# Reshaping a nanobody against ComK

The target was the competence protein ComK from Rummeliibacillus, or possibly one domain of it. Its site was a mostly helical surface, with aromatic, aliphatic and polar side chains bordered by strands and loops.

Target sequence: MEIIKIHEFYLTPDICMLKPILVDKRNYSLVIELNRQYIVSCTVTRLINYICTSLGTSLDISLEYSNYVFSKVNEHAKSDTIIKLPIILTALLQPYIFFPTASPKKKHNAWILWQNFRGHTIMNKQEMGLYFKKGVYIEEQLSFTTLSRQQYYASILYFRHMDEVINRHRKMDNRSIIERGLFLMT

Starting nanobody: EVQLVESGGGLVKPGGSLRLSCAASGFTLSNFENFWFRQAPGKEREFVSAISRDGITHYADSVKGRFTISRDNAKNSLYLQMNSLRAEDTAVYYCVTLDNSDDTRRLYWGQGTLVTVSS

Modelled complex:
């Protein structure tokens, strides 16, 4: 399996998952894409932050935005709940939403690209089979409760982003295709 | 043709109850995530409640304990039972479905139903 250095990594829309892997007792990142897998010789936490900084943000800043969004929904959300939040990266043509499998500071945490995730099967209390586009399948140590919560959070981030886009167009007094697109299919 | 049609809105006194319904056609609700959102006059749309494909429910803190989302798969319908209604619950309520089965990530919105909580 190919091993690359972090400066050789570039973000693609084909990412399914960034997950920790031990290589020679070192904590590296396994990158699983729709058509390939490769290893980056850095931790998952360093890799996700590198992705964020390449897009003009940071992991911490992106998490702060997520926390802001969810403070409007959950006035009394506990700090532990806030720590396990997805991030949204909006510098691209389409938003990318990564959701974590555990607290971002934990060594076993992985990040899943929401856009390529399709569904799951329950294997046991702490283990899930994860289905992605193009038949990609990954077994992960992840509870159903955590997965369900992360899907909900990712959806809320997506709704907030799309609502912000629509509000900007309405303020421009533009009865645009986007406004009609949000009032879909009636 | 994909359609979401809300009903059950109306005028109700504070402390009262109301049940909203959303009938879906052209697709199966339980294959997707389903939501209730609301928009009060002069405010942004806000999240109210969600139910996942697997039946897991989520609520905004402002409605938790008072509102209950449910889905009837035989009727292909989504419901919101609203109890202990307050003036701040006055809004247009929208049924929403997120179709993430392909790359487009489509949002389907109903037309909305008005709930007015007033003395």
């Amino acid at each position: 399996m190919e091993i690359i250095k972090i400066h050789e990594f570039y973000l693609t829309p084909d990412i399914c998952m960034l997950k920790p892997i031990l290589v020679d007792k070192r904590n590296y990142s396994l990158v699983i894409e729709l058509n390939r897998q490769y290893i980056v010789s850095c931790t998952v936490t360093r890799l996700i932050n590198y992705i964020c900084t390449s897009l003009g943000t940071s992991l911490d800043i992106s998490l702060e935005y997520s926390n802001y969004v969810f403070s409007k929904v959950n006035e009394h959300a506990k700090s532990d709940t806030i720590i396990k939040l997805p991030i949204i990266l909006t510098a691209l043509l389409q938003p990318y939403i990564f959701f974590p499998t555990a607290s971002p500071k934990k060594k076993h945490n992985a990040w899943i690209l929401w856009q390529n995730f399709r569904g799951h099967t329950i294997m046991n209390k702490q283990e899930m089979g994860l289905y992605f586009k193009k038949g990609v399948y990954i077994e992960e140590q992840l509870s159903f409760t955590t997965l369900s919560r992360q899907q909900y959070y990712a959806s809320i981030l997506y709704f907030r982003h799309m609502d912000e886009v629509i509000n900007r167009h309405r303020k421009m007094d533009n009865r645009s295709i986007i406004e009609r697109g949000l009032f879909l299919m009636t | 043709e994909v359609q979401l049609v809300e009903s059950g809105g109306g005028l109700v006194k504070p402390g009262g109850s109301l049940r909203l319904s959303c009938a879906a056609s052209g697709f199966t609700l339980s294959n997707f995530e389903n939501f209730w959102f609301r928009q009060a006059p002069g405010k942004e749309r806000e999240f109210v409640s969600a139910i996942s494909r697997d039946g897991i429910t989520h609520y905004a803190d402002s409605v938790k304990g008072r509102f209950t989302i449910s889905r009837d798969n035989a009727k292909n319908s989504l419901y919101l039972q609203m109890n202990s209604l307050r003036a701040e619950d006055t809004a247009v309520y929208y049924c929403v479905t997120l179709d993430n089965s392909d790359d487009t990530r489509r949002l389907y919105w109903g037309q909305g139903t008005l709930v007015t909580v007033s003395s």

None of these nanobodies was made or assayed, so every structure and outcome is a prediction. Residues are numbered sequentially along each chain, not by an antibody scheme. Each mutant was built from, and compared with, the best design so far, the incumbent.

## 1. Position 35

The first mutant put leucine in place of Phe35 in CDR1, and predicted affinity fell. The phenylalanine had rested against target Ser155 and Phe159, and a smaller, nonaromatic side chain may have covered them less well. That remained a guess, since the mutant could not be placed reliably on ComK.

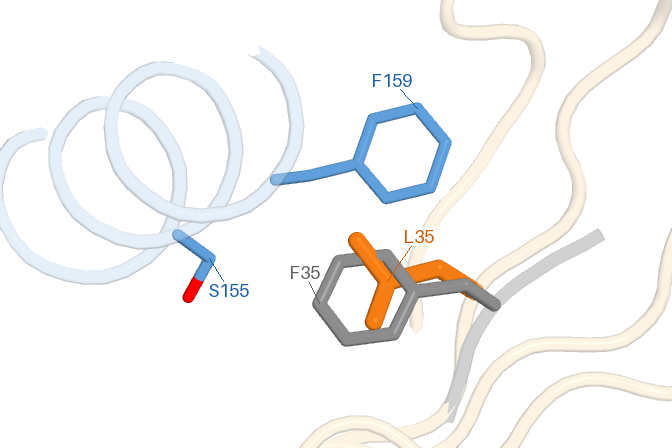
Leucine (orange) in place of Phe35 (gray), with target Ser155 and Phe159 in blue. The close-ups each come from a single predicted structure, whose polar contacts are dashed; the description keeps to bonds found in a majority of the models.

## 2. Positions 53 and 56

CDR2 received lysine in place of Arg53 and leucine in place of Ile56. The pair came out behind in the prediction. Arg53 had only grazed target Arg118, while Ile56 lay against target Phe144. Both swaps were conservative, and with no trustworthy model of the new complex, the loss went unexplained.

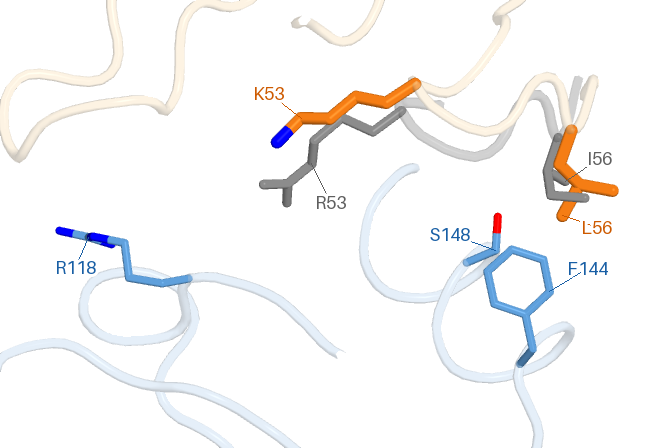
Lysine for Arg53 and leucine for Ile56, with target Arg118, Phe144 and Ser148.

## 3. Position 105

Isoleucine in place of Arg105, in CDR3, was predicted to stabilize the complex greatly, and this mutant became the incumbent. The arginine had packed against target Trp114, Gln115 and Tyr158, with hydrogen bonds to Trp114 and Tyr158, but it held a positive charge near target Arg118. Isoleucine kept the packing and gave up the bonds, while the nanobody's Leu98 shifted from target Tyr158 to Phe159. Relief from repulsion probably outweighed the lost hydrogen bonding.

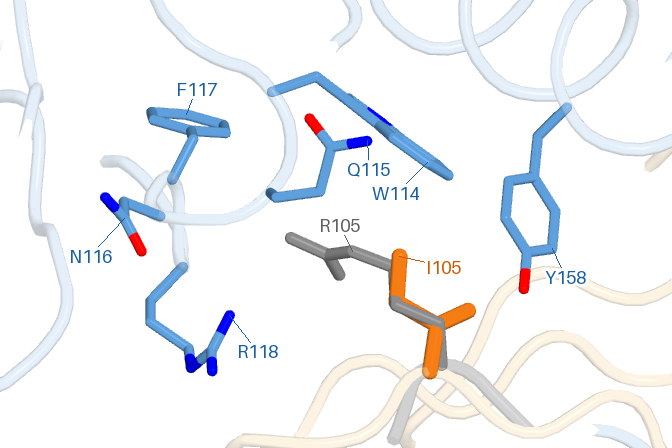
Isoleucine for Arg105, with target Trp114, Gln115, Arg118 and Tyr158.

## 4. Positions 56 and 105

With tryptophan in place of Ile56 and tyrosine in place of Ile105, the nanobody was far less likely to bind, by the model. The isoleucines had met target Phe144 and the patch around target Trp114, respectively. Large rings may have crowded those spots, but the mutant's placement was too uncertain to tell, and neither swap could be blamed alone.

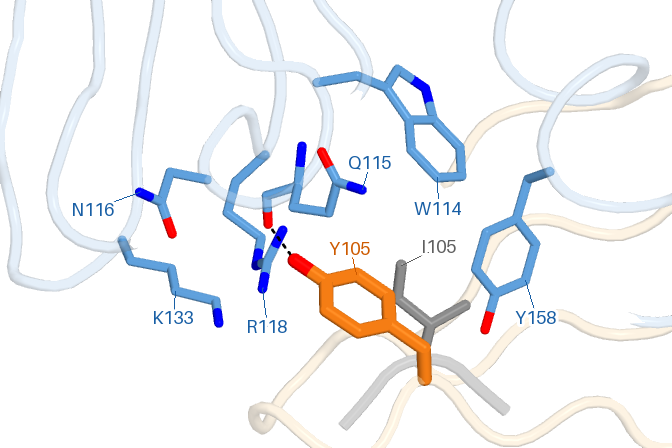
Tyrosine for Ile105, with target Trp114, Gln115 and Tyr158.

## 5. Positions 106 and 107

Next came serine in place of Arg106 and lysine in place of Leu107, both in CDR3. Predicted affinity fell sharply. Arg106 had hardly reached target Leu182, whereas Leu107 nestled against target Tyr158, Phe159 and Met162. No dependable structure emerged, though burying a charge on that greasy patch would plausibly be costly. The serine may also have contributed.

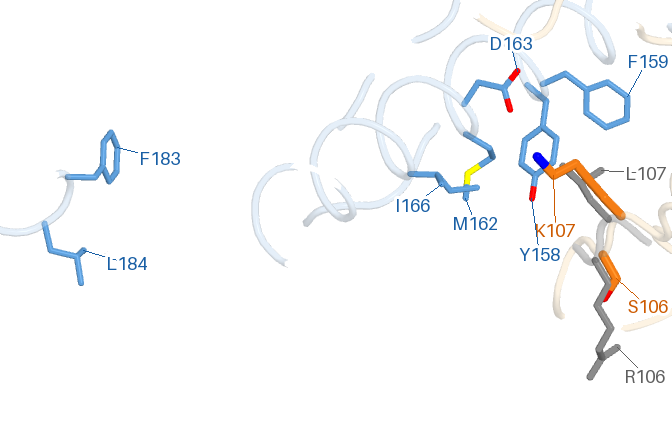
Serine for Arg106 and lysine for Leu107, with target Tyr158, Phe159 and Met162.

## 6. Positions 54 and 103

This mutant carried asparagine in place of Asp54 in CDR2 and arginine in place of Asp103 in CDR3, and it came out far behind in the prediction. Position 54 lost a hydrogen bond to target His120 and most of its contact with target Phe144. Position 103 traded a salt bridge with target Lys133 for one with target Asp14, while approaching the like charge of target Lys134. The nanobody's Ala50 also left target Tyr152. The new bridge apparently could not pay for all this.

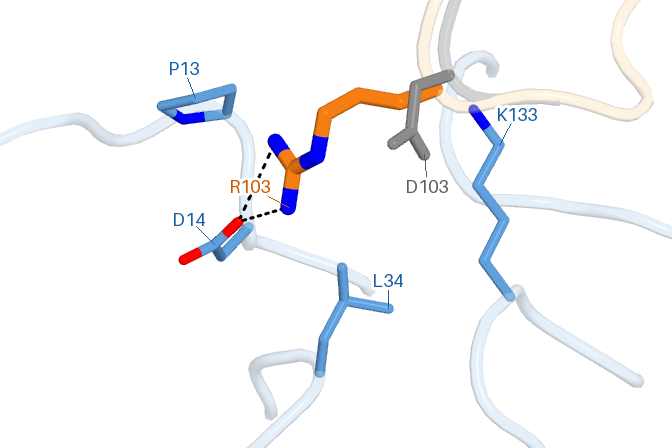
Arginine for Asp103, with target Asp14 and Lys133.

## 7. Positions 52 and 58

CDR2 took leucine in place of Ser52 and phenylalanine in place of His58. Predicted affinity rose, and both swaps were kept. The serine had lacked a steady partner, but leucine reached target Ser148. Phenylalanine preserved the histidine's contact with target Tyr152 and added target Arg149, while the nanobody's Asp54 gained a hydrogen bond to target Ser148. Together, the more hydrophobic side chains seemed to cover this helix more fully.

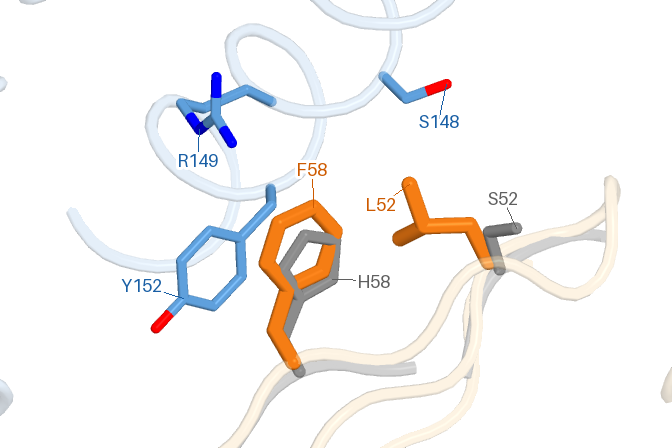
Leucine for Ser52 and phenylalanine for His58, with target Ser148, Arg149 and Tyr152.

## 8. Position 31

Glutamate in place of Asn31, in CDR1, left predicted affinity about level, so the incumbent stayed. Neither side chain engaged ComK consistently. A salt bridge between the nanobody's Glu44 and target Arg160 disappeared at no evident cost.

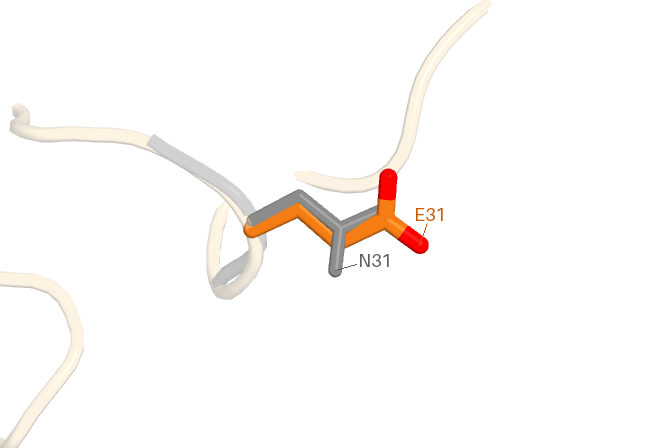
Glutamate for Asn31, with no target residue near enough to draw.

## 9. Positions 54 and 56

Serine in place of Asp54 and valine in place of Ile56 made the nanobody more likely to bind, by the model, and this became the incumbent. Both CDR2 positions stayed against target Phe144. Position 54 lost its hydrogen bond to target Ser148, which the valine now touched, and the nanobody's Leu98 lost contact with target Ser155. Smaller side chains may have let the loop sit more comfortably, although their separate effects were unknown.

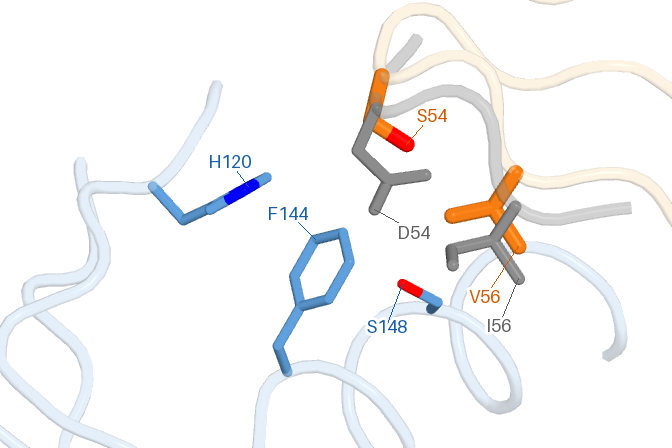
Serine for Asp54 and valine for Ile56, with target His120, Phe144 and Ser148.

## 10. Positions 101 and 103

A CDR3 mutant with glutamate in place of Ser101 and glutamine in place of Asp103 roughly tied in the prediction and was set aside. Glutamate turned a faint contact with target Arg118 into a salt bridge, while glutamine surrendered the bridge to target Lys133. Gain and loss may have cancelled.

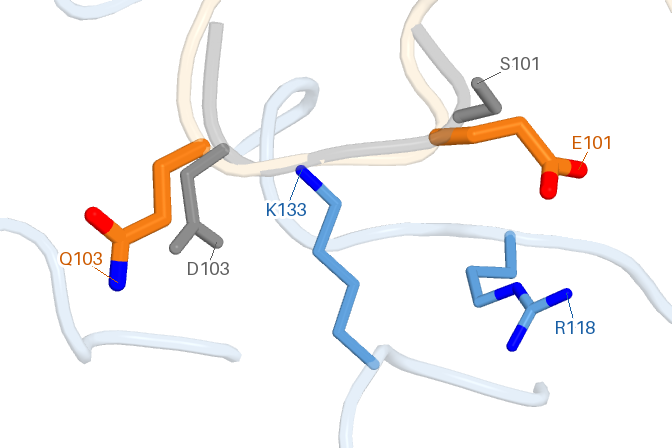
Glutamate for Ser101 and glutamine for Asp103, with target Arg118 and Lys133.

## 11. Position 102

Glutamate in place of Asp102 made little difference to predicted affinity and was not kept. A backbone hydrogen bond at this CDR3 position moved from target Arg118 to Lys133. With the charge preserved, side-chain length seemed to matter little.

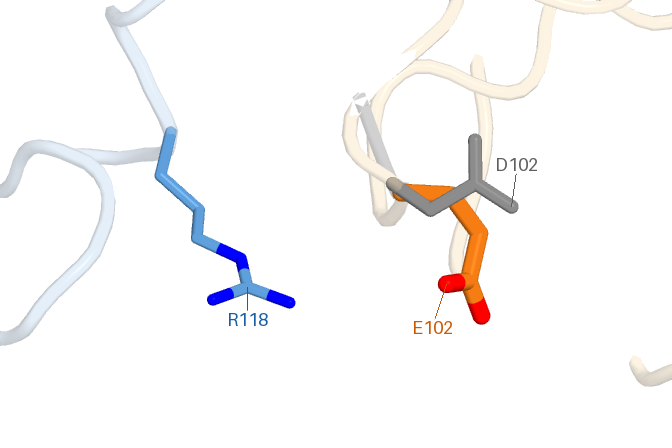
Glutamate for Asp102, with target Arg118.

## 12. Position 59

With glycine in place of Tyr59, in CDR2, the nanobody was about as likely to bind, by the model, and the incumbent stood. The hydrogen bond to target Asn74 came from the backbone and survived, which probably explained why a whole ring was dispensable.

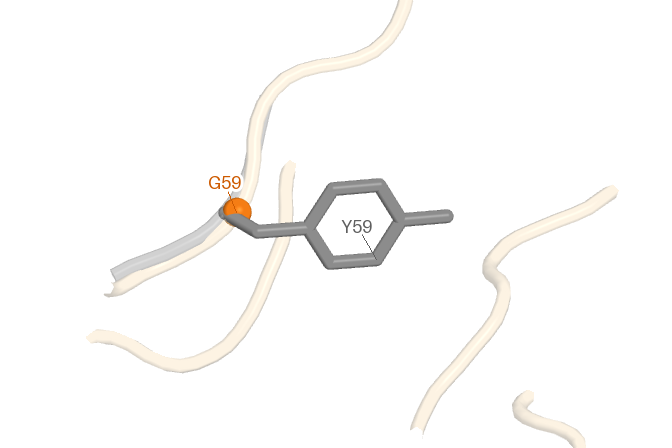
Glycine for Tyr59, with no target residue close enough to show.

## 13. Positions 103 and 105

Glutamate in place of Asp103, together with tyrosine in place of Ile105, was predicted to destabilize the complex. The longer acid lost the salt bridge to target Lys133. Tyrosine kept target Gln115 and Tyr158, adding a backbone hydrogen bond to the latter, but lost target Trp114. The nanobody's Leu98 also slid from target Phe159 to Tyr158. Either swap could have disturbed the fit of CDR3.

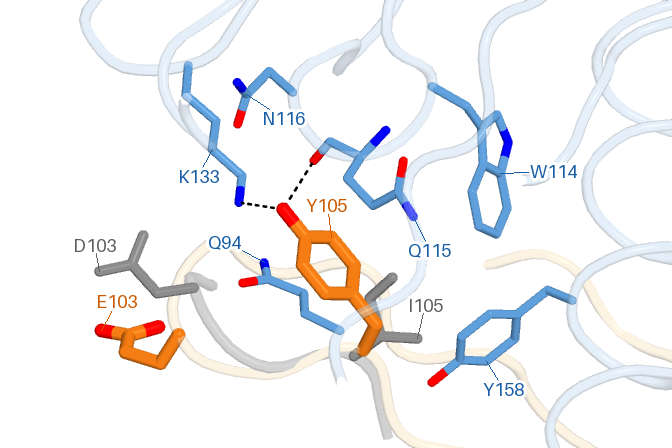
Glutamate for Asp103 and tyrosine for Ile105, with target Trp114, Lys133 and Tyr158.

## 14. Position 107

Tyrosine in place of Leu107 came out behind in the prediction. This CDR3 position still met target Tyr158 and Phe159 but no longer Met162. A branched aliphatic side chain apparently suited the patch better than a flat ring with a polar tip.

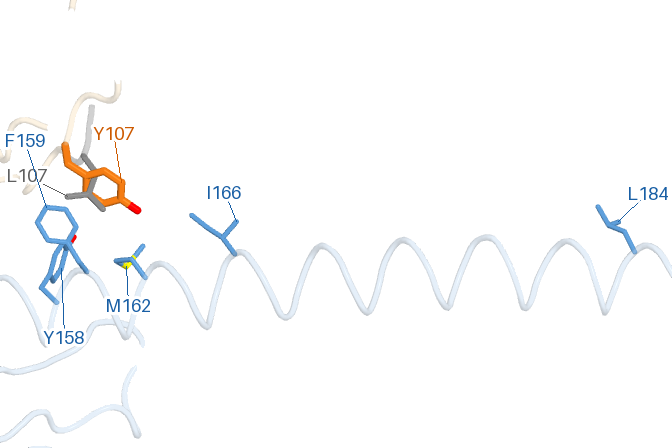
Tyrosine for Leu107, with target Tyr158, Phe159 and Met162.

## 15. Positions 98 and 108

When CDR3 carried phenylalanine in place of Leu98 and leucine in place of Tyr108, predicted affinity fell. Position 98 kept target Trp114 and Phe159 and added Ser155 and Tyr158, while the nanobody's Ile105 gained a backbone hydrogen bond to target Tyr158. Position 108 had no lasting contact with ComK either way. The contacts did not explain the decline.

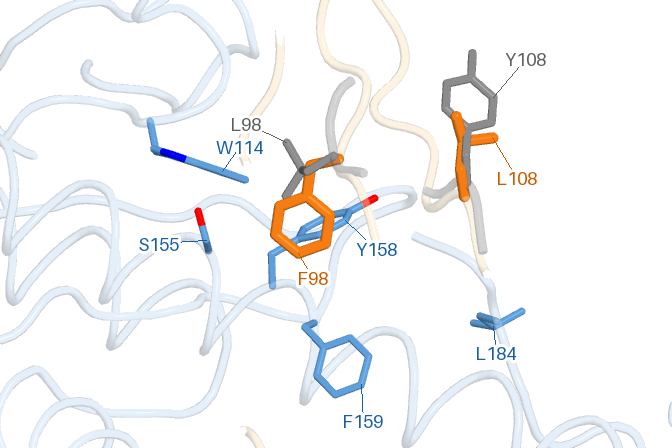
Phenylalanine for Leu98 and leucine for Tyr108, with target Trp114, Ser155, Tyr158 and Phe159.

## What ComK wanted from a binder

The best design was mutant 9, far ahead of the start in the prediction. It carried Leu52, Ser54, Val56, Phe58 and Ile105.

Final nanobody: EVQLVESGGGLVKPGGSLRLSCAASGFTLSNFENFWFRQAPGKEREFVSAILRSGVTFYADSVKGRFTISRDNAKNSLYLQMNSLRAEDTAVYYCVTLDNSDDTIRLYWGQGTLVTVSS

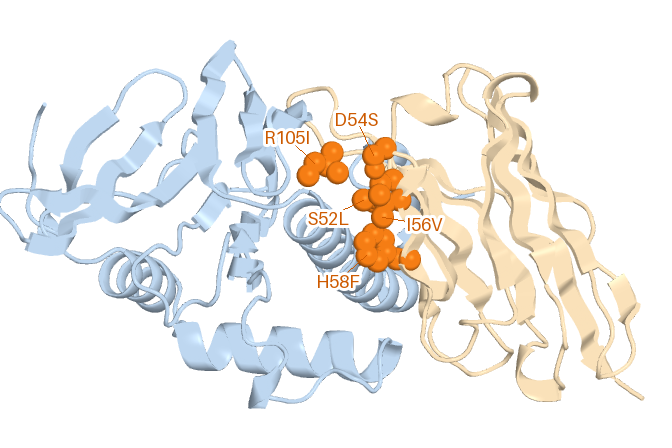
The final complex, with ComK pale blue, the nanobody pale orange and its changed side chains as orange spheres.

The predictions favored a well-fitted hydrophobic face. The nanobody's Phe35, Phe37, Val96, Leu98, Leu107 and Trp109 gathered around target Phe159, while its Phe47 and Phe58 met target Tyr152. Near target Phe144 and Ser148, the preferred CDR2 paired hydrophobic Leu52 with Phe58, and small Ser54 with Val56. The clearest single gain came from uncharged, aliphatic Ile105 against target Trp114. Polar links completed the interface, from the nanobody's Asp103 to target Lys133 and from its Asp61 to the stretch around target Asn74.

The predictions argued against arginine at nanobody position 105, leucine at 35 and tyrosine at 107. More tentatively, because these swaps came in pairs, they disfavored positive charge at 103 or 107 and aromatic bulk at 56, 98 or 105.